Engineer: The target is the ATP-dependent Clp protease adaptor ClpS from Bacteroidota, possibly a single domain of it: MKEKSKVHESIDSGKNKIWSLTLYNDDIHTFDYVIKALIEVCGHDFVQAEQCAFITHYKGRCQVRTGEREDLKPMKERLVVKELKAIIE

The starting design is a 94-residue minibinder: VSKELKKELKYYSKRLGELKKIFKKFKKEISAESFEELIEEVAEARHKIIKLFEENKEETKNPKVGDKAFKIQTGLVKLSKKAEKEYKKAIAAQ

How does it sit?

Analyst: Its second and fourth helices lie against a helical patch of the target. From helix 2, Arg46 forms a salt bridge with target Glu50, while Ile50, Phe53 and Glu54 gather around target Phe31. From helix 4, Asp67, Phe70, Gln73 and Val77 cover a target surface that includes Gln51, Phe54 and Tyr58. These structures, and every verdict on binding, come from computed predictions rather than measurements.

Engineer: The first trial gives the binder tyrosine in place of Asp67 and leucine in place of Glu84, both on helix 4. Asp67 hydrogen-bonds to target Tyr58, and Glu84 grazes target Val47. Does the variant gain or lose affinity?

Analyst: It is predicted to lose affinity, so the start remains our working design. No reliable pose emerges. Losing the aspartate's hydrogen bonding may matter, but either substitution could be responsible.

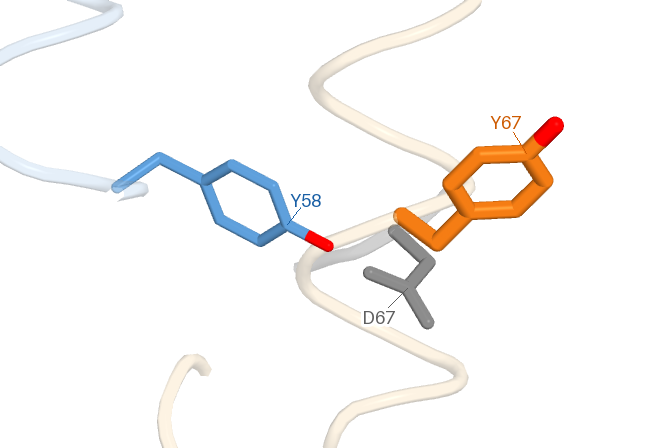
Tyrosine in place of Asp67 beside target Tyr58, with the old side chain gray, the new one orange and the target blue. Each close-up shows one of several predicted models, with close polar atoms joined by dashes; a bond that most other predictions lack is treated as absent in the text.

Engineer: Ala32, on binder helix 2, has no steady target contact. Would a variant with proline there outcompete the working design?

Analyst: Plausibly not; they are modelled as evenly matched, and alanine stays. Proline makes no steady contact either, which may explain the indifference.

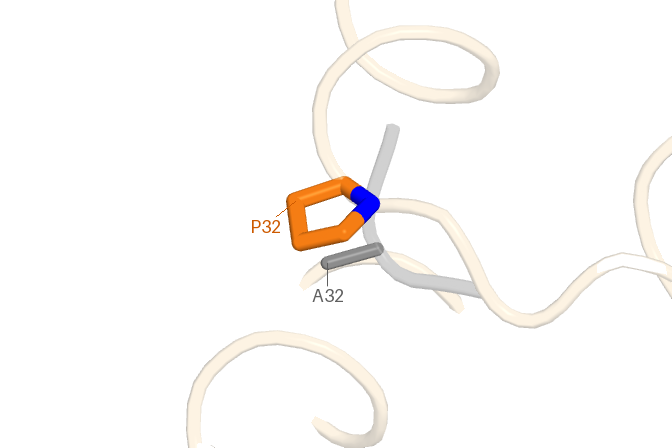
Proline in place of Ala32, with no target residue near enough to draw.

Engineer: Binder Phe53 rests against target Phe31, Phe54, His57 and Tyr58. What is your best estimate for arginine in its place: stronger, weaker or preserved binding?

Analyst: Weaker, by this estimate, so we keep phenylalanine. The variant's placement is uncertain, but a flexible, charged side chain probably suits that aromatic cluster less well than a ring does.

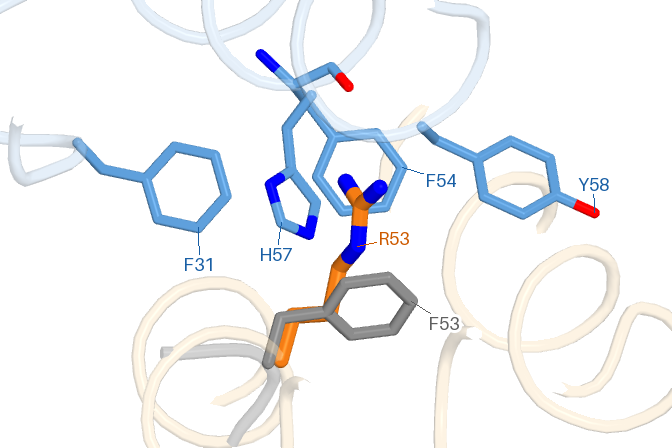
Arginine in place of Phe53, laid onto the earlier pose among target Phe31, Phe54, His57 and Tyr58.

Engineer: Binder Ile50 touches target Phe31 and Phe54. Would you expect tyrosine there to help engagement?

Analyst: No, it is expected to hinder engagement and is dropped. There is no dependable structure to inspect, though tyrosine may be too bulky for the space beside those rings.

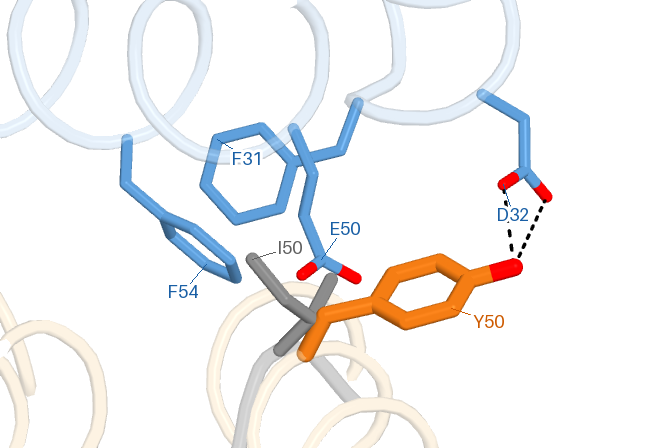
Tyrosine in place of Ile50, near target Phe31, Asp32, Glu50 and Phe54.

Engineer: Binder Phe70 lies against target Phe54, Ile55, Tyr58 and Lys59. Does isoleucine in its place impair binding?

Analyst: Yes, predicted binding is impaired, and Phe70 stays. The pose is unresolved. Since isoleucine is also hydrophobic, I suspect shape: it branches right beside the backbone and may fit awkwardly.

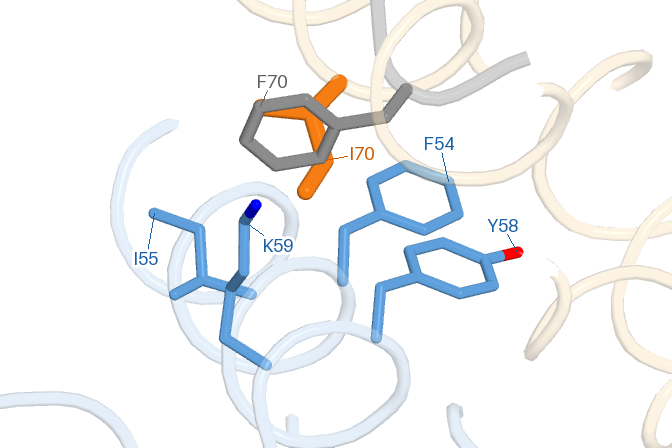
Isoleucine in place of Phe70, with target Phe54, Ile55, Tyr58 and Lys59.

Engineer: Next is leucine in place of Ser80, which sits on binder helix 4 without a steady partner. Is affinity gained or lost?

Analyst: Lost, the prediction says, so serine remains. No clear binding arrangement emerges, and the old contacts don't explain the loss. A larger side chain might crowd nearby target Val47.

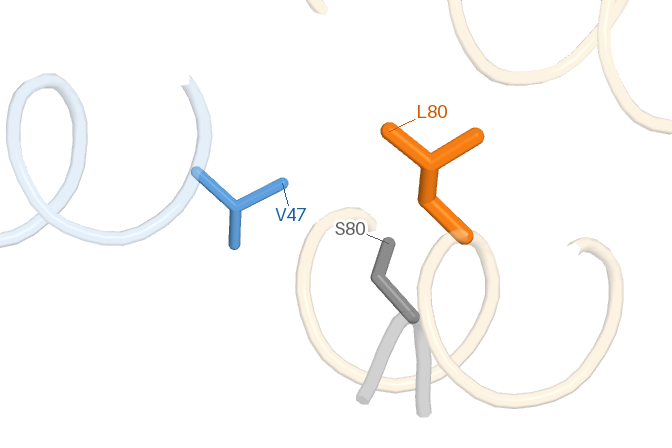
Leucine in place of Ser80, near target Val47.

Engineer: Lys57, on binder helix 3, leans on target His57. Would the variant with serine there outcompete the working design?

Analyst: Probably not; the predictions are about level, and lysine is retained. Serine gives up that contact, and binder Glu54 leaves target Thr30, suggesting that neither contact contributes much.

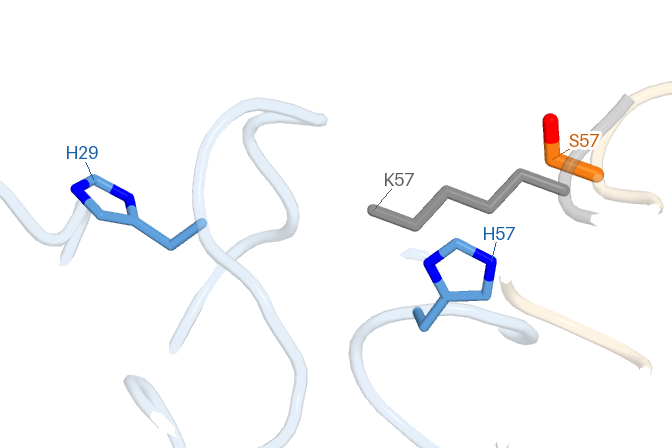
Serine in place of Lys57, with target His29 and His57.

Engineer: Now the binder takes glycine in place of Arg46, the partner of target Glu50, and histidine in place of Val77, which touches target Gln51. Does that strengthen, weaken or preserve binding?

Analyst: It weakens predicted binding, and both are discarded. The pose is in doubt. Glycine cannot form the salt bridge and tends to loosen helices, while histidine may fit poorly, but their effects can't be separated.

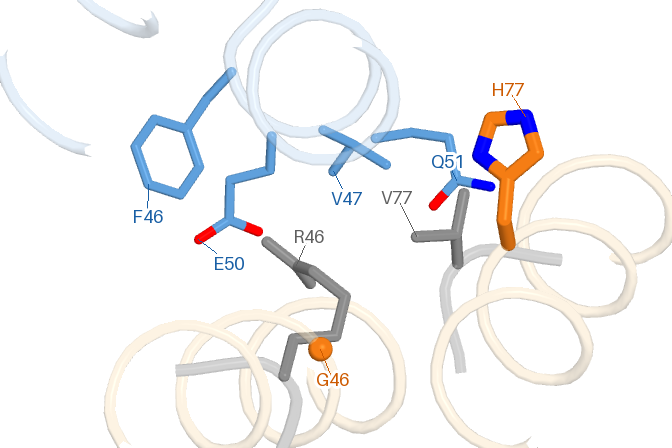
Histidine in place of Val77 and glycine in place of Arg46, with target Phe46, Val47, Glu50 and Gln51.

Engineer: Consider tyrosine in place of Phe53, facing the target's aromatic cluster, with glutamate in place of Lys57, against target His57. Should these help the binder engage?

Analyst: No, modelled engagement seems unaffected, so the pair isn't adopted. Tyr53 keeps target Phe54, His57 and Tyr58 but not Phe31. Glu57 still touches target His57, though near the like charge of target Asp27. Binder Thr74 gains a hydrogen bond to target Gln51, while binder Glu54 loses target Thr30. Small gains and losses may cancel.

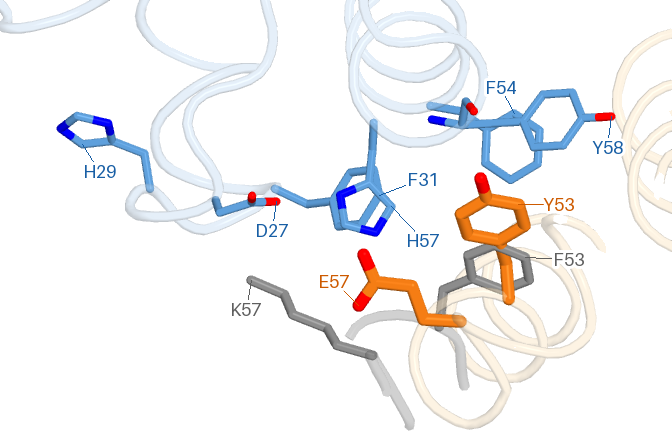
Tyrosine in place of Phe53 and glutamate in place of Lys57, with target residues including Asp27, Phe54, His57 and Tyr58.

Engineer: What about leucine in place of Arg46, which pairs with target Glu50, plus arginine in place of Ala69, which brushes target Phe54 from binder helix 4? Is binding impaired?

Analyst: Yes, severely in the prediction, and neither is kept. The binder can't be placed with confidence. Removing the salt bridge could hurt, as could pushing a large charged group toward an aromatic ring.

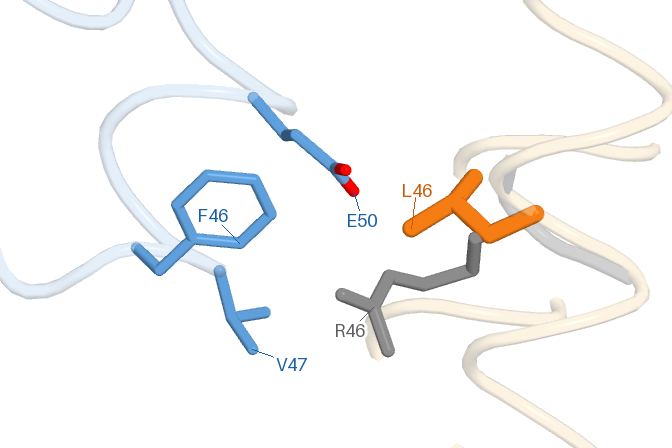
Leucine in place of Arg46, laid onto the earlier pose beside target Phe46, Val47 and Glu50.

Engineer: Binder Gln73 contacts target Phe54. Tell me whether tyrosine in its place gains or loses affinity.

Analyst: It gains a great deal of predicted affinity, and this becomes the working design. Tyr73 lies against target Glu50, Gln51 and Phe54, hydrogen-bonding to Glu50 and the backbone of Gln51. A ring with a polar group seems well suited to this partly aromatic, partly polar surface. That apparently outweighs the contacts lost elsewhere, from binder Phe53 and Lys57 to target His57 and from binder Glu54 to target Thr30.

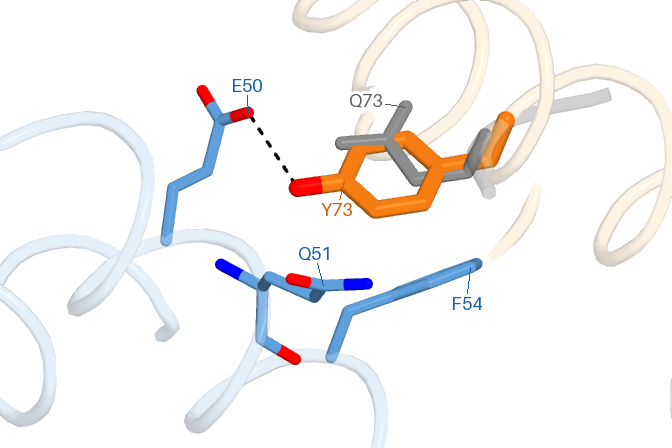
Tyrosine in place of Gln73, with target Glu50, Gln51 and Phe54.

Engineer: Take histidine in place of that Tyr73, together with tyrosine in place of Phe53, which now touches target Phe54 and Tyr58. Would this outcompete the working design?

Analyst: Yes, by prediction it plausibly would, and both are carried forward. His73 keeps the hydrogen bond to target Glu50 and the packing against Glu50 and Phe54, while releasing Gln51. Tyr53 reaches target Phe31, Phe54, His57 and Tyr58, and binder Val77 picks up target Val47. Fuller coverage of the aromatic cluster may help, but neither substitution can take sole credit.

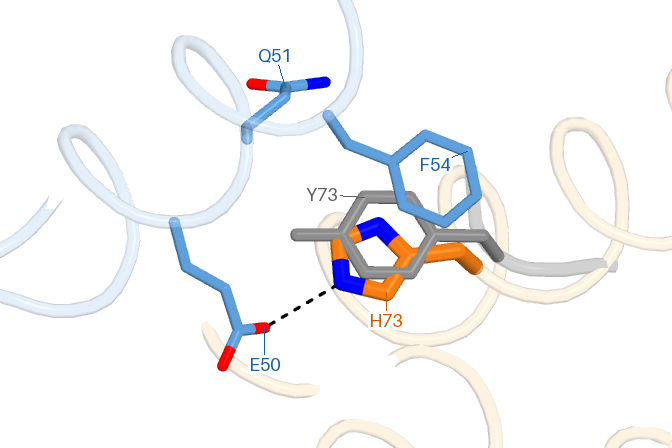
Histidine in place of Tyr73, with target Glu50, Gln51 and Phe54.

Engineer: Binder Phe70 still spans target Phe54, Ile55, Tyr58 and Lys59, and binder Glu84 skims target Val47. What is your estimate for alanine in place of Phe70 with tryptophan in place of Glu84?

Analyst: Binding weakens greatly, by this estimate, so both are rejected. No trustworthy pose results. Alanine probably leaves a hollow in the interface, although the bulky tryptophan may also contribute.

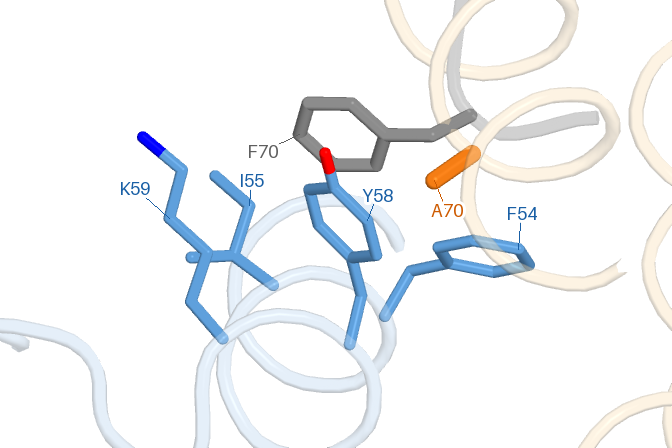
Alanine in place of Phe70, with target Phe54, Ile55, Tyr58 and Lys59.

Engineer: Would glutamine in place of Glu84 alone, at that glancing contact with target Val47, help the binder engage?

Analyst: No, it is predicted to hinder engagement, and glutamate stays. Glutamine touches Val47 just as lightly, so the contacts offer no explanation.

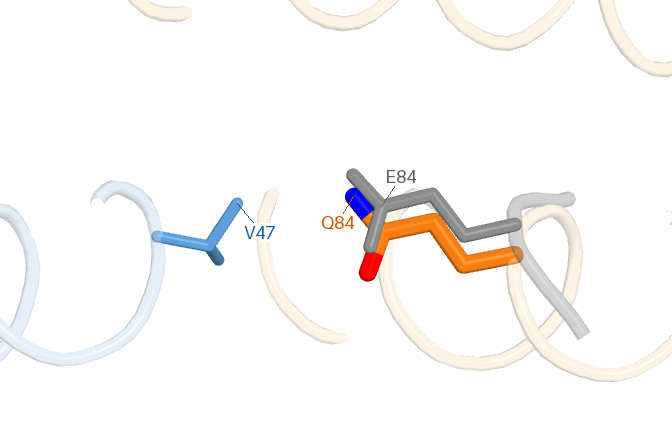
Glutamine in place of Glu84, near target Val47.

Engineer: Binder Glu54 now rests on target Phe31 and hydrogen-bonds to its backbone, while binder Asp67 hydrogen-bonds to target Tyr58. Do threonine in place of Glu54 and valine in place of Asp67 impair binding?

Analyst: Yes, computed binding is badly impaired, and the working design stands. Thr54 still touches Phe31 but lacks the hydrogen bond, Val67 hardly reaches Tyr58, and binder Ser80 loses a contact it had acquired with target Val47. The missing hydrogen bonds are a likely cause, though the blame can't be apportioned.

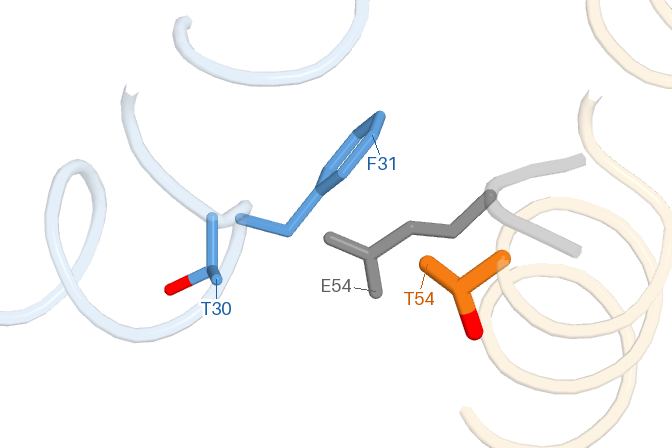
Threonine in place of Glu54, with target Thr30 and Phe31.

Engineer: Next the binder has methionine in place of Ala69, which grazes target Phe54, and leucine in place of Phe70, which covers target Phe54, Ile55, Tyr58 and Lys59. Does it gain or lose affinity?

Analyst: It gains predicted affinity, and both join the working design. Leu70 keeps all those partners except Ile55, while Met69 only grazes Phe54. Binder Tyr53 adds a hydrogen bond to the backbone of target His57, and binder Asp67 adds packing against target Tyr58 and a salt bridge with target Lys59. Binder Glu54 loses its hydrogen bond. Leucine, branching farther out than isoleucine, may let its neighbours settle closer, but methionine's share is unknown.

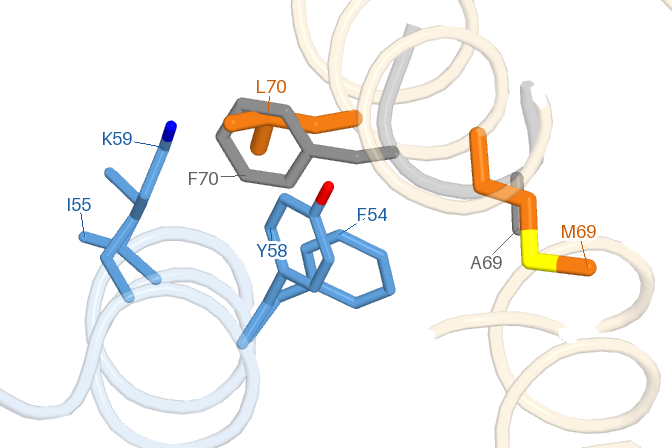
Leucine in place of Phe70 and methionine in place of Ala69, with target Phe54, Ile55, Tyr58 and Lys59.

Engineer: Lys81, on binder helix 4, just reaches target Val47 and Gln51. Would a variant with methionine there outcompete the working design?

Analyst: Plausibly not; they look evenly matched in the prediction, so lysine stays. Methionine does settle against Val47, but that peripheral contact seems to add little.

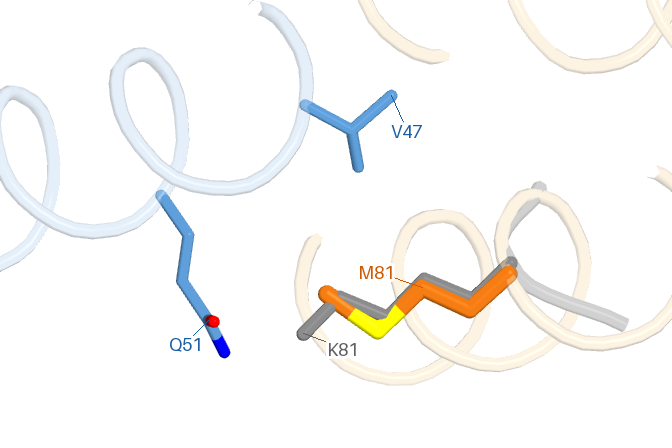
Methionine in place of Lys81, with target Val47 and Gln51.

Engineer: Gly66, also on binder helix 4, lightly touches target Tyr58. Would leucine in its place strengthen, weaken or preserve binding?

Analyst: Weaken it, by this estimate, and glycine is retained. Leucine presses against Tyr58, binder Pro63 gains a backbone hydrogen bond to that residue, and binder Lys57 regains target His57. Binder Tyr53 still hydrogen-bonds to His57, but no longer to its backbone. The added bulk may shift a better arrangement, so extra contacts need not mean improvement.

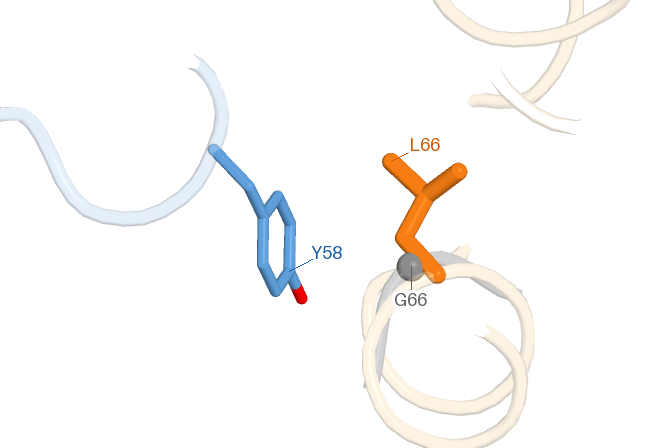
Leucine in place of Gly66, beside target Tyr58.

Engineer: Thr60, on binder helix 3, brushes target Tyr58, and Tyr87, on helix 4, has no steady partner. Do valine in place of Thr60 and leucine in place of Tyr87 impair binding?

Analyst: No; predicted binding is left intact, though no better, so neither is adopted. Both positions stay marginal, which may be why. Binder His47 gains a hydrogen bond to target Glu50 and binder Ile49 meets target Phe54, without evident benefit.

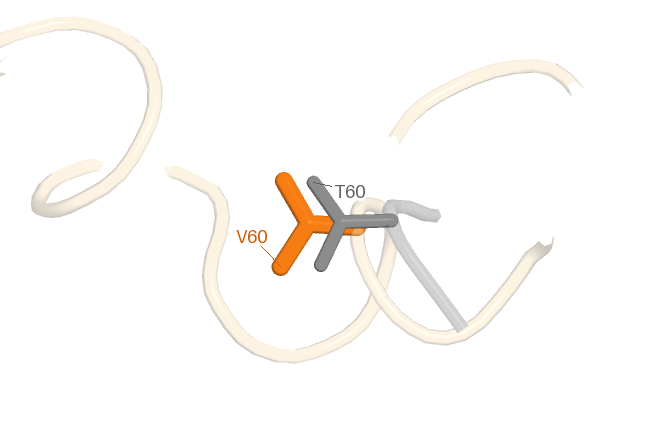
Valine in place of Thr60, with no target residue near enough to draw.

Engineer: Which design comes out best overall?

Analyst: The one with tyrosine in place of Phe53, methionine in place of Ala69, leucine in place of Phe70 and histidine in place of Gln73. It is predicted to bind far better than the start, with a confidently modelled interface. Its sequence is: VSKELKKELKYYSKRLGELKKIFKKFKKEISAESFEELIEEVAEARHKIIKLYEENKEETKNPKVGDKMLKIHTGLVKLSKKAEKEYKKAIAAQ

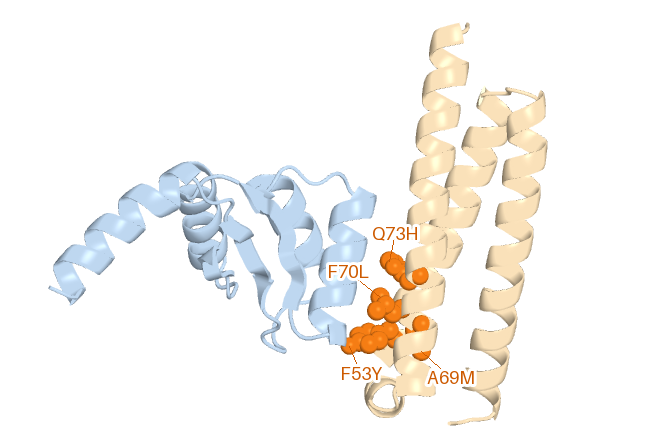
The final complex, with the target pale blue, the binder pale orange and side chains that differ from the start as orange spheres.

Engineer: So what does this target want from a binder?

Analyst: The predictions favor well-fitted hydrophobic cover over target Phe31, Phe54 and Tyr58. On the binder, that means isoleucine at 50, an aromatic ring at 53 and leucine at 70, the last tested only alongside Met69. The clearest single gain is a hydrogen-bonding ring at 73, where tyrosine or histidine reaches both target Glu50 and Phe54.

Around that core, they favor keeping binder Arg46 paired with target Glu50, binder Asp67 with target Tyr58 and Lys59, and binder Glu54 on target Phe31, although that evidence comes from paired substitutions. Near target Val47, they favor the binder's compact Val77 and Ser80 and, for unclear reasons, Glu84. They count against tyrosine at 50, arginine at 53, isoleucine and probably alanine at 70, and the bulk of leucine at 66 or 80.